The target is a HEPN domain-containing protein from Streptomyces, and the sequence shown may be only one domain of it.

Target sequence: MSELRRSRDRLAGQAQAAEQAGEIPTSGLLLFYAAECGLKAELLRSVLNRNDTAGLPSDLRSHDLRRLAKALNLQNPGPGPDPLRCRRHRGGTWIECRELHEAWRYGAELRADDQKAALEALKSLLNDARKVT

Starting binder sequence: HEDDDDDDDDDDDDIARDAEDAAKALAFMSGDDDELEDLIEQFEDLEKRTKGNPHLSKFARALLKALRELR

The predicted pose of the binder on its target:
Amino acid sequence: MSELRRSRDRLAGQAQAAEQAGEIPTSGLLLFYAAECGLKAELLRSVLNRNDTAGLPSDLRSHDLRRLAKALNLQNPGPGPDPLRCRRHRGGTWIECRELHEAWRYGAELRADDQKAALEALKSLLNDARKVT
Amino acid sequence: HEDDDDDDDDDDDDIARDAEDAAKALAFMSGDDDELEDLIEQFEDLEKRTKGNPHLSKFARALLKALRELR
Repeated sequence: MSELRRSRDRLAGQAQAAEQAGEIPTSGLLLFYAAECGLKAELLRSVLNRNDTAGLPSDLRSHDLRRLAKALNLQNPGPGPDPLRCRRHRGGTWIECRELHEAWRYGAELRADDQKAALEALKSLLNDARKVT
Repeated sequence: HEDDDDDDDDDDDDIARDAEDAAKALAFMSGDDDELEDLIEQFEDLEKRTKGNPHLSKFARALLKALRELR
């Protein structure tokens, strides 16, 4: 649990450095994993308190940050317009939240306003995860 | 704690240590060898993309090394 929180903080720090350098897909990828680490850390604490079986339930072993956040009752990114998805710059096809890390992995050209909103949503999610008690 | 060192080696050690901490947590979350291999592949792609940024490249390279050692 503390290892996941430390990883969250180190990945978030490197994501900030990447954003400041203008490396937006790199920043997004690192923020995505930072958010995943933070959410899973708090879910492990919550899930272990509710049952004594090891590990996360299988429905929580995914890169679906919305599902992870919902399991912790976090509002960002809750229902409604989903800021954790981006359109491809050309063609406008939506890249959904659970696949966004893969798009950033390959440096996909995504619409700049969608990416800006997604980065801010990831930062908000990280901060909300830090507040879970 | 403030960093008042002028030693570049200390920066490299900090990056490597932070990458090792991140790798342990990411590997712990993977759950099986297939997910760990996929994670390694994702950071291999990250290393290639960050060649133009020495700081990010050092982090990506150190993270990748640590993940491979945990495989």

Every structure and every outcome described here is computed, not measured at the bench.

The first variant carries A22V, L26I and R49L. Ala22 and Leu26 lie on the binder's first helix, where Ala22 touches the target's Leu11 and Leu26 rests against its Tyr33. Arg49, on helix 2, hydrogen-bonds to Thr26 and to the backbone of Trp104 and Arg105, and also lies along Arg105. With all three swaps in place, the binder is predicted to match the working design, which therefore stays as it was. Val22 now reaches Ser7, Arg10 and Leu11, while Ile26 loses steady contact and Leu49 keeps only Arg105. Gains at one position probably offset losses at the others.

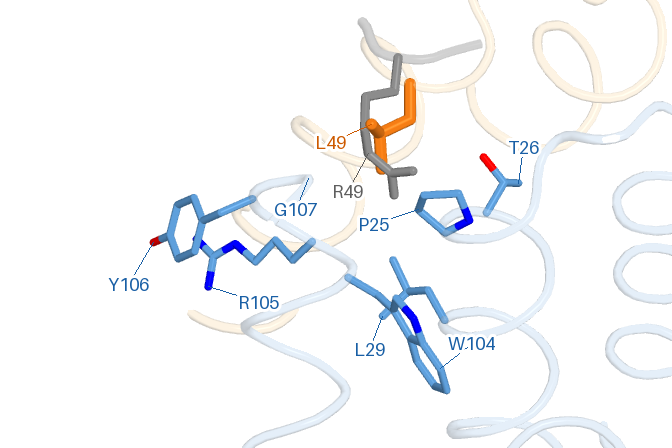
Close-up of R49L, with the old side chain in gray, the new one in orange and target residues including Thr26, Trp104 and Arg105 in blue. Dashes in these pictures mark polar contacts in a single prediction; some don't hold up in repeat predictions, and the text doesn't count them.

Next come D18E, A22R and L26I, all on helix 1. Asp18 forms a salt bridge with the target's Arg10, Ala22 sits against Leu11, and Leu26 covers Tyr33. With these swaps in place, the target is expected to be engaged far worse than by the working design, and none is kept. The model finds no trustworthy placement for this binder, so there are no new contacts to read. One plausible factor is Arg22, which brings a positive charge close to the target's own Arg10, but the trio cannot be separated.

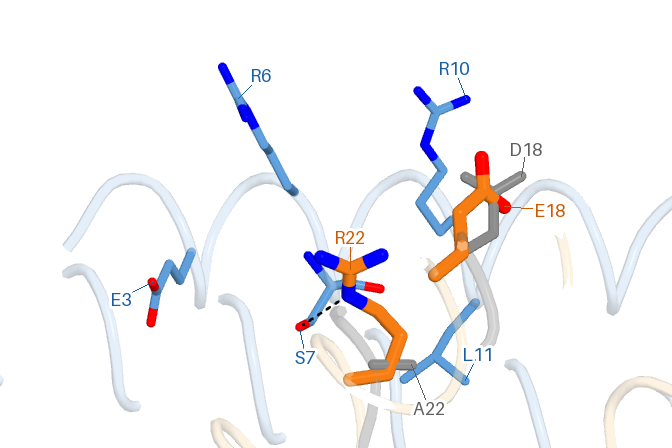
Close-up of A22R and D18E, with the target's Glu3, Arg6, Ser7, Arg10 and Leu11.

The third variant combines D38E, L46K and F59M. Asp38, on helix 2, has no steady contact with the target. Leu46, further along that helix, sits against Thr26, and Phe59, on helix 3, lies over Leu11 and Gln14. The binder with D38E, L46K and F59M is predicted to underperform the working design by a wide margin, and the swaps are dropped. Again the modelled pose is unreliable. Lys46 puts a charge where a nonpolar side chain had been, which may contribute, though the other two swaps could matter as much.

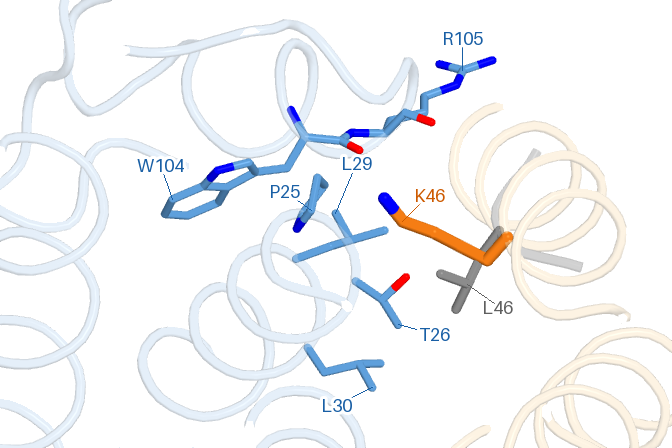
Close-up of L46K, the variant laid onto the earlier design's pose, with target residues including Thr26, Leu29, Leu30 and Arg105.

M29W, F43W and R49N follow. Met29, on helix 1, fits among the target's Leu4, Glu36, Cys37 and Lys40. Phe43, on helix 2, meets Tyr33, and Arg49 holds the hydrogen bonds to Thr26, Trp104 and Arg105 described above. In the M29W, F43W, R49N variant, recognition of the target is predicted to be much poorer, and the working design is unchanged. No dependable pose emerges. Two bulky tryptophans may simply be too large for the space available, but the result does not say which swap does the damage.

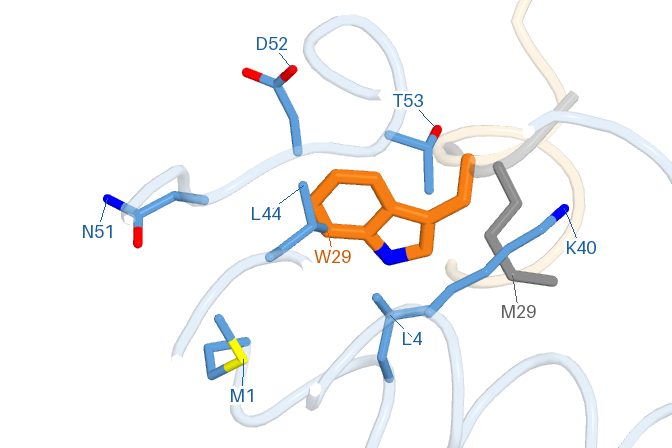
Close-up of M29W, with target residues including Met1, Leu4, Lys40 and Leu44.

D21Q is a single swap on helix 1, where Asp21 lies against the target's Arg6. Bottom line on D21Q: predicted binding is essentially unaffected, and the working design keeps its aspartate. Gln21 still lies against Arg6, and its backbone picks up a hydrogen bond to Ser7. Asp21 makes no salt bridge in this pose, which may be why giving up its charge costs so little.

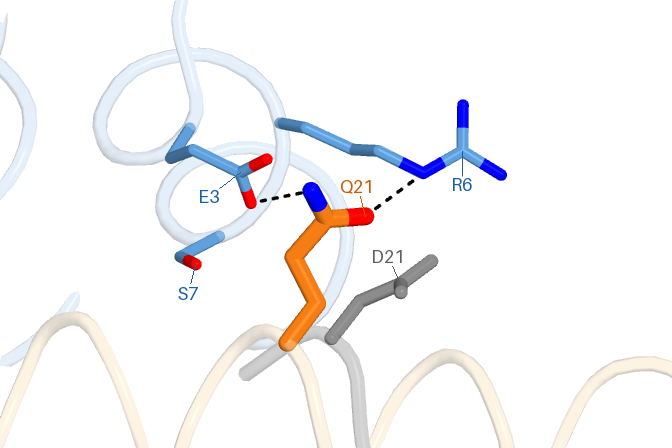
Close-up of D21Q, with the target's Glu3, Arg6 and Ser7.

The next variant brings A25S, F43V and L46I. Ala25, on helix 1, touches the target's Leu4; on helix 2, Phe43 meets Tyr33 and Leu46 meets Thr26. Engineered into the working design, the three swaps are predicted to preserve binding, with no gain to justify carrying them forward. Yet Ser25, Val43 and Ile46 all lack steady contact with the target, because the binder settles into a different pose. The listed contacts do not explain how that pose makes up for what is lost.

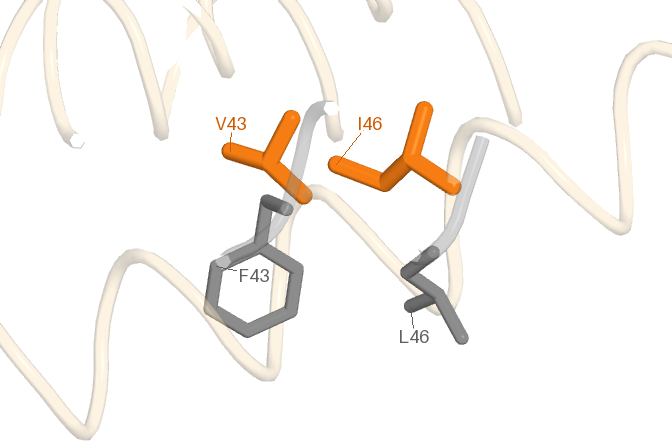
Close-up of L46I and F43V, the old binder laid onto the new pose, with no target residue close enough to be drawn.

D18E, A22G and L26Y return to helix 1. In the working design, Asp18 pairs with the target's Arg10, Ala22 touches Leu11 and Leu26 rests on Tyr33. With D18E, A22G and L26Y in place, the binder is predicted to underperform the working design, and nothing is carried forward. The pose is too uncertain to give contacts. Glycine has no side chain to offer Leu11, a possible part of the loss, but the three effects remain tangled.

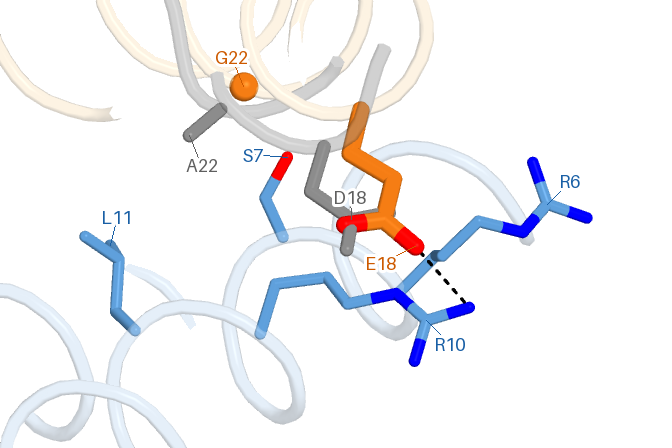
Close-up of D18E and A22G, with the target's Arg6, Ser7, Arg10 and Leu11.

R49S tests helix 2 on its own, replacing the arginine that hydrogen-bonds to Thr26 and to the backbone of Trp104 and Arg105. With R49S in place, the target is predicted to be engaged about as well as by the working design, which keeps Arg49. Ser49 makes only marginal contact with Glu23 and Thr26. Since Arg49 sits beside the target's Arg105, repulsion between like charges may have cancelled much of what its hydrogen bonds offered.

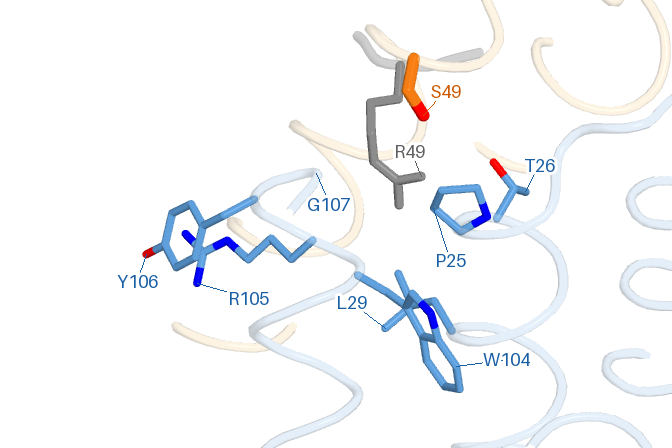
Close-up of R49S, with target residues including Thr26, Leu29, Trp104 and Arg105.

A22V now appears alone, at the helix 1 position where Ala22 touches only Leu11. The binder with A22V is predicted to outbind the working design, so Val22 is carried forward. It reaches Ser7, Arg10 and Leu11. Nearby, Asp21's backbone gains a hydrogen bond to Ser7; on helix 2, Glu35 hydrogen-bonds to His63 and Gln42 reaches Leu29. The likely reason is size: valine offers more nonpolar surface than alanine.

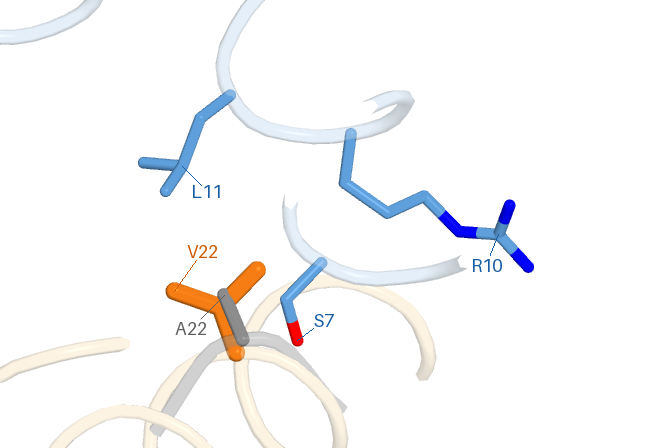
Close-up of A22V, with the target's Ser7, Arg10 and Leu11.

V22F enlarges the same side chain again, starting from a valine in contact with Ser7, Arg10 and Leu11. In the V22F variant, recognition of the target is predicted to be poorer, so Val22 stays. The model gives no reliable placement for Phe22. Phenylalanine is much bulkier than valine, and probably too large for this spot.

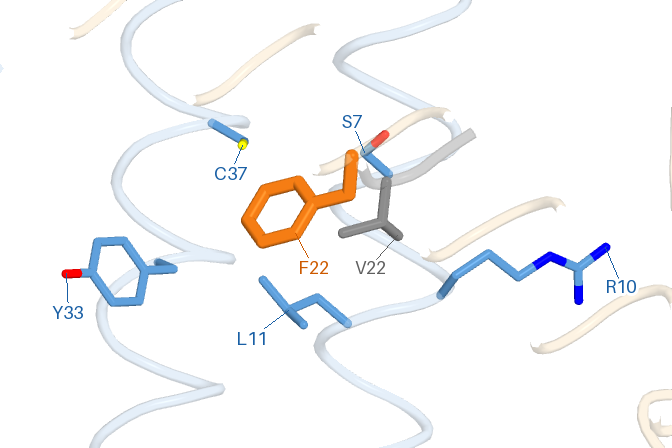
Close-up of V22F, with the target's Ser7, Arg10, Leu11, Tyr33 and Cys37.

Then come D21E, F28W and E41R. On helix 1, Asp21 now forms a salt bridge with the target's Arg6 while its backbone bonds to Ser7, and Phe28 lies among Met1, Leu4 and Leu44. On helix 2, Glu41 forms a salt bridge with Arg105. Bottom line on D21E, F28W and E41R: predicted binding is about unchanged, and the working design stays put. Glu21 keeps both interactions and also lies against Arg6. Trp28 touches Leu4, Leu44 and Leu56, while Met29 loses Leu4. Arg41 sets a positive charge near Arg105, a likely cost that may offset gains elsewhere.

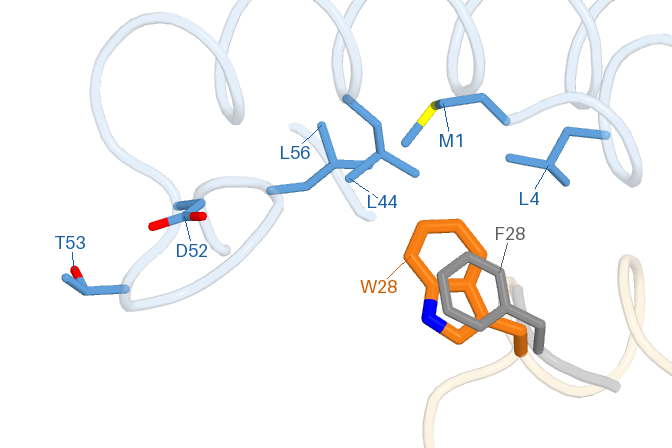
Close-up of F28W, with target residues including Met1, Leu4, Leu44 and Leu56.

A25S is tried alone, replacing the helix 1 alanine that touches the target's Leu4. Engineered into the working design, A25S is predicted to loosen binding severely, so Ala25 remains. No reliable pose comes with it. Serine is more polar than alanine but hardly larger, and the contacts do not explain so large an effect.

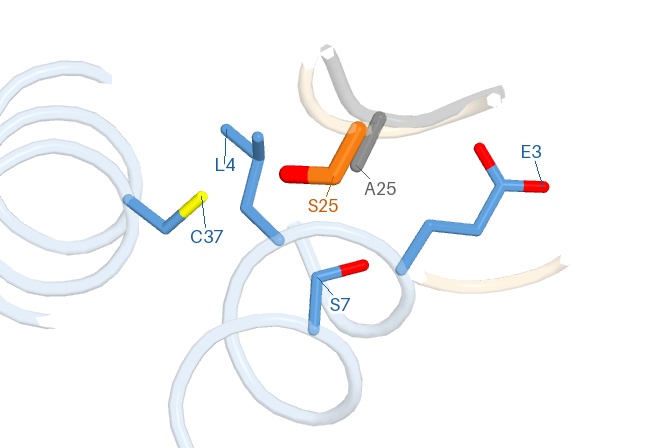
Close-up of A25S, the variant laid onto the earlier design's pose, with the target's Glu3, Leu4, Ser7 and Cys37.

The next variant joins D18N, L26I and F43L. Asp18 makes its salt bridge with the target's Arg10, Leu26 rests on Tyr33, and Phe43, on helix 2, currently touches Leu30. With D18N, L26I and F43L in place, the binder is predicted to underperform the working design, and all three are dropped. Asn18 still lies against Arg10 but has no charge to pair with it, while Ile26 and Leu43 lose steady contact. The pose shifts too: Gln42 gains hydrogen bonds to the backbone of Trp104 and Arg105, but Glu41 loses its salt bridge with Arg105. The missing charge pair at Arg10 is a likely contributor, though not an isolated one.

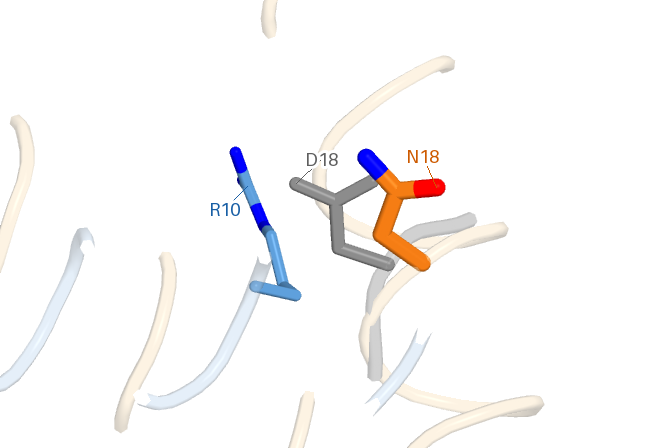
Close-up of D18N, with the target's Arg10.

V22T, A25S and Q42F come as a set. Val22 contacts Ser7, Arg10 and Leu11, and Ala25 touches Leu4. Gln42, on helix 2, hydrogen-bonds to Tyr33 and lies against Leu29, Tyr33 and Arg105. With V22T, A25S and Q42F in place, the target is predicted to be engaged better than by the working design, and all three swaps are carried forward. Thr22 keeps only Leu11, Ser25 hydrogen-bonds to Ser7, and Phe42 covers Thr26, Leu29 and Arg105. Asp21 now pairs with Arg10 but sits near Glu3, a like charge, and Glu41 loses its salt bridge with Arg105. Phe42's larger nonpolar surface may help, but the set gives no separate credit. Serine at 25 evidently depends on its surroundings.

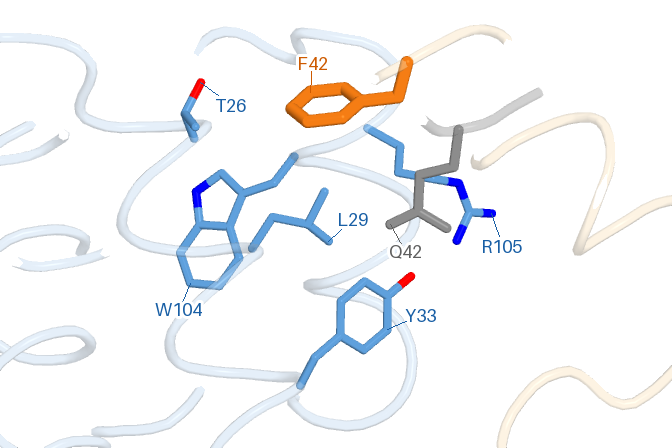
Close-up of Q42F, with the target's Thr26, Leu29, Tyr33, Trp104 and Arg105.

D38S is a single swap on helix 2, where Asp38 now lies against the target's Arg105 and hydrogen-bonds to Tyr106. The binder with D38S is predicted to outbind the working design, so Ser38 is kept. The roles reverse: Ser38 hydrogen-bonds to Arg105 and lies against Tyr106. Glu35 also comes to rest on Arg105, and Asp21 no longer crowds Glu3. Losing a negative charge beside an arginine would usually be a cost; perhaps the smaller serine makes room for Glu35.

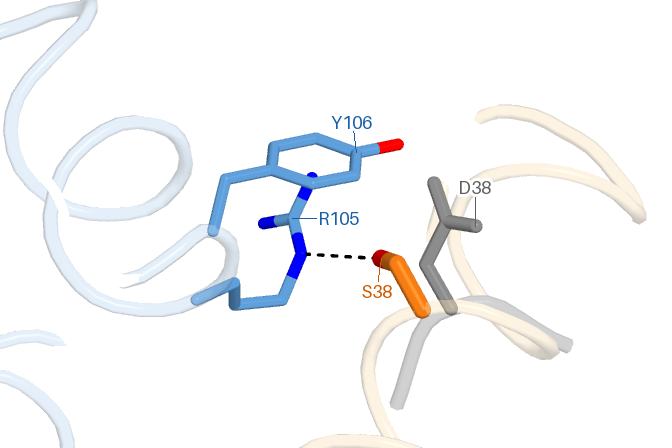
Close-up of D38S, with the target's Arg105 and Tyr106.

D14Q, D21E and F28W all fall on helix 1. Asp14 has no steady contact, Asp21 forms salt bridges with the target's Arg6 and Arg10, and Phe28 touches Leu4. In the D14Q, D21E, F28W variant, recognition of the target is predicted to be better, and all three swaps are carried forward. Gln14 still touches nothing. Glu21 keeps both salt bridges but lies close to Glu3, another negative charge. Trp28 spreads over Leu4, Lys40 and Leu56, while Phe59 loses Leu30. Tryptophan's broader aromatic surface is a reasonable explanation, though not a proven one.

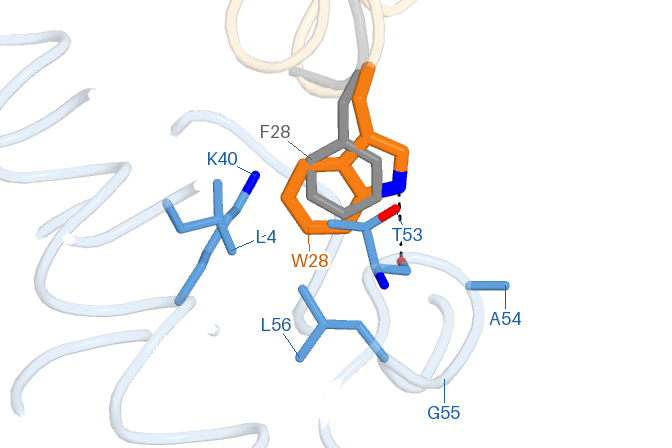
Close-up of F28W, with target residues including Leu4, Lys40 and Leu56.

E21R, E41R and L56I follow. Glu21 holds its salt bridges with the target's Arg6 and Arg10 beside the unfavorable Glu3. Glu41, on helix 2, has no steady contact, and Leu56, on helix 3, touches Ala17 and Ala18. Bottom line on E21R, E41R and L56I: predicted binding improves, and all three are carried forward. Arg21 forms a salt bridge with Glu3, and its backbone hydrogen-bonds to Ser7, though its charge now sits near Arg6. Arg41 still touches nothing, and Ile56 keeps Ala17 alone. Phe59 gains Arg10. Turning repulsion at Glu3 into attraction may help, but the swaps were not separated.

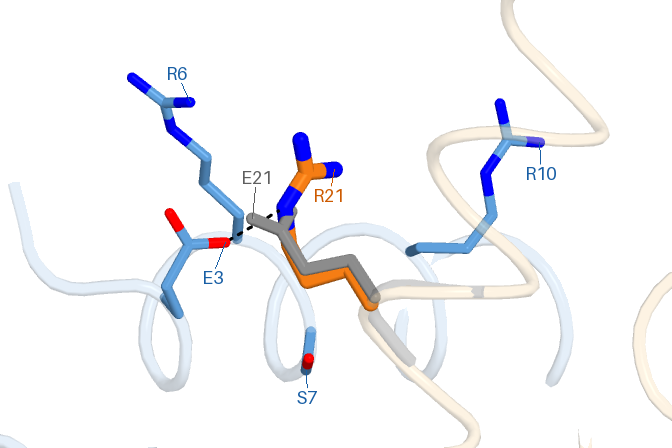
Close-up of E21R, with the target's Glu3, Arg6, Ser7 and Arg10.

The last variant contains R21W, E35Y and F59W. Arg21 pairs with the target's Glu3. Glu35, on helix 2, hydrogen-bonds to His63 and forms a salt bridge with Arg105. Phe59, on helix 3, lies over Arg10 and Gln14. Engineered into the working design, these three swaps are predicted to loosen binding greatly, and none is kept. Trp21 still lies on Arg6, Tyr35 touches Tyr33, His63, His101 and Arg105, and Trp59 reaches Leu11, Gln14 and Leu30. Contact is plentiful, but the salt bridges to Glu3 and Arg105 are gone, which may explain part of the loss.

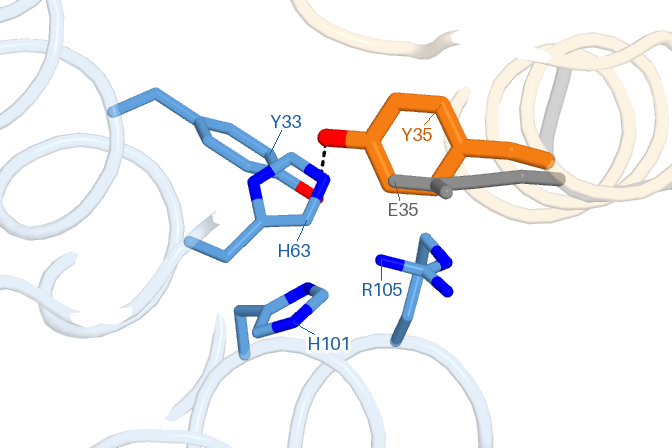
Close-up of E35Y, with the target's Tyr33, His63, His101 and Arg105.

The best design is therefore the one that entered that last comparison, carrying D14Q, D21R, A22T, A25S, F28W, D38S, E41R, Q42F and L56I. It is predicted to bind far better than the starting design.

Final binder sequence: HEDDDDDDDDDDDQIARDAERTAKSLAWMSGDDDELESLIRFFEDLEKRTKGNPHISKFARALLKALRELR

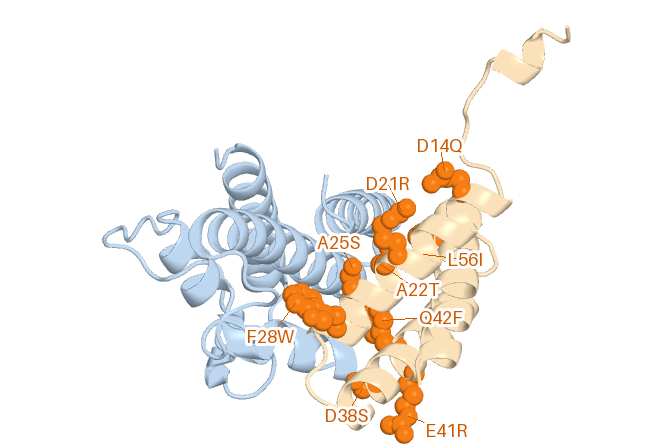
The whole final complex, with the target in pale blue, the binder in pale orange and the side chains that differ from the start shown as orange spheres.

What this target wants, as far as the predictions go, is a nonpolar core framed by well-placed charges. On helix 1, they favor a negative Asp18 opposite the target's Arg10; glutamate and asparagine there appeared only in losing combinations. Position 21 is more forgiving, and arginine suits it in the final design by pairing with Glu3. Position 22 favors a modest side chain: valine helped alone and threonine came with a winning set, whereas phenylalanine hurt alone. Serine at 25 can bond to Ser7, but it failed badly by itself in an earlier background, so it needs the right neighbors. Leucine at 26 is the safe choice against Tyr33, and a broad aromatic at 28 looks useful near Leu4 and Leu56.

On helix 2, the predictions favor Glu35 near His63 and Arg105, serine at 38, and a nonpolar side chain at 42, 43 and 46, with phenylalanine at 42 covering Leu29 and Arg105. Only the serine was tested alone. Arg49 looks replaceable, since serine matched it in the starting design. On helix 3, leucine or isoleucine at 56 and phenylalanine at 59 sit well against the target's Ala17 and Gln14.

The things to avoid are oversized side chains in tight places, positive charges facing the target's arginines without a compensating partner, and trading a salt bridge for mere contact area. Most of these swaps were tested in groups, so the lessons at 18, 28, 35, 42 and 59 are leads to be tested singly, not settled rules.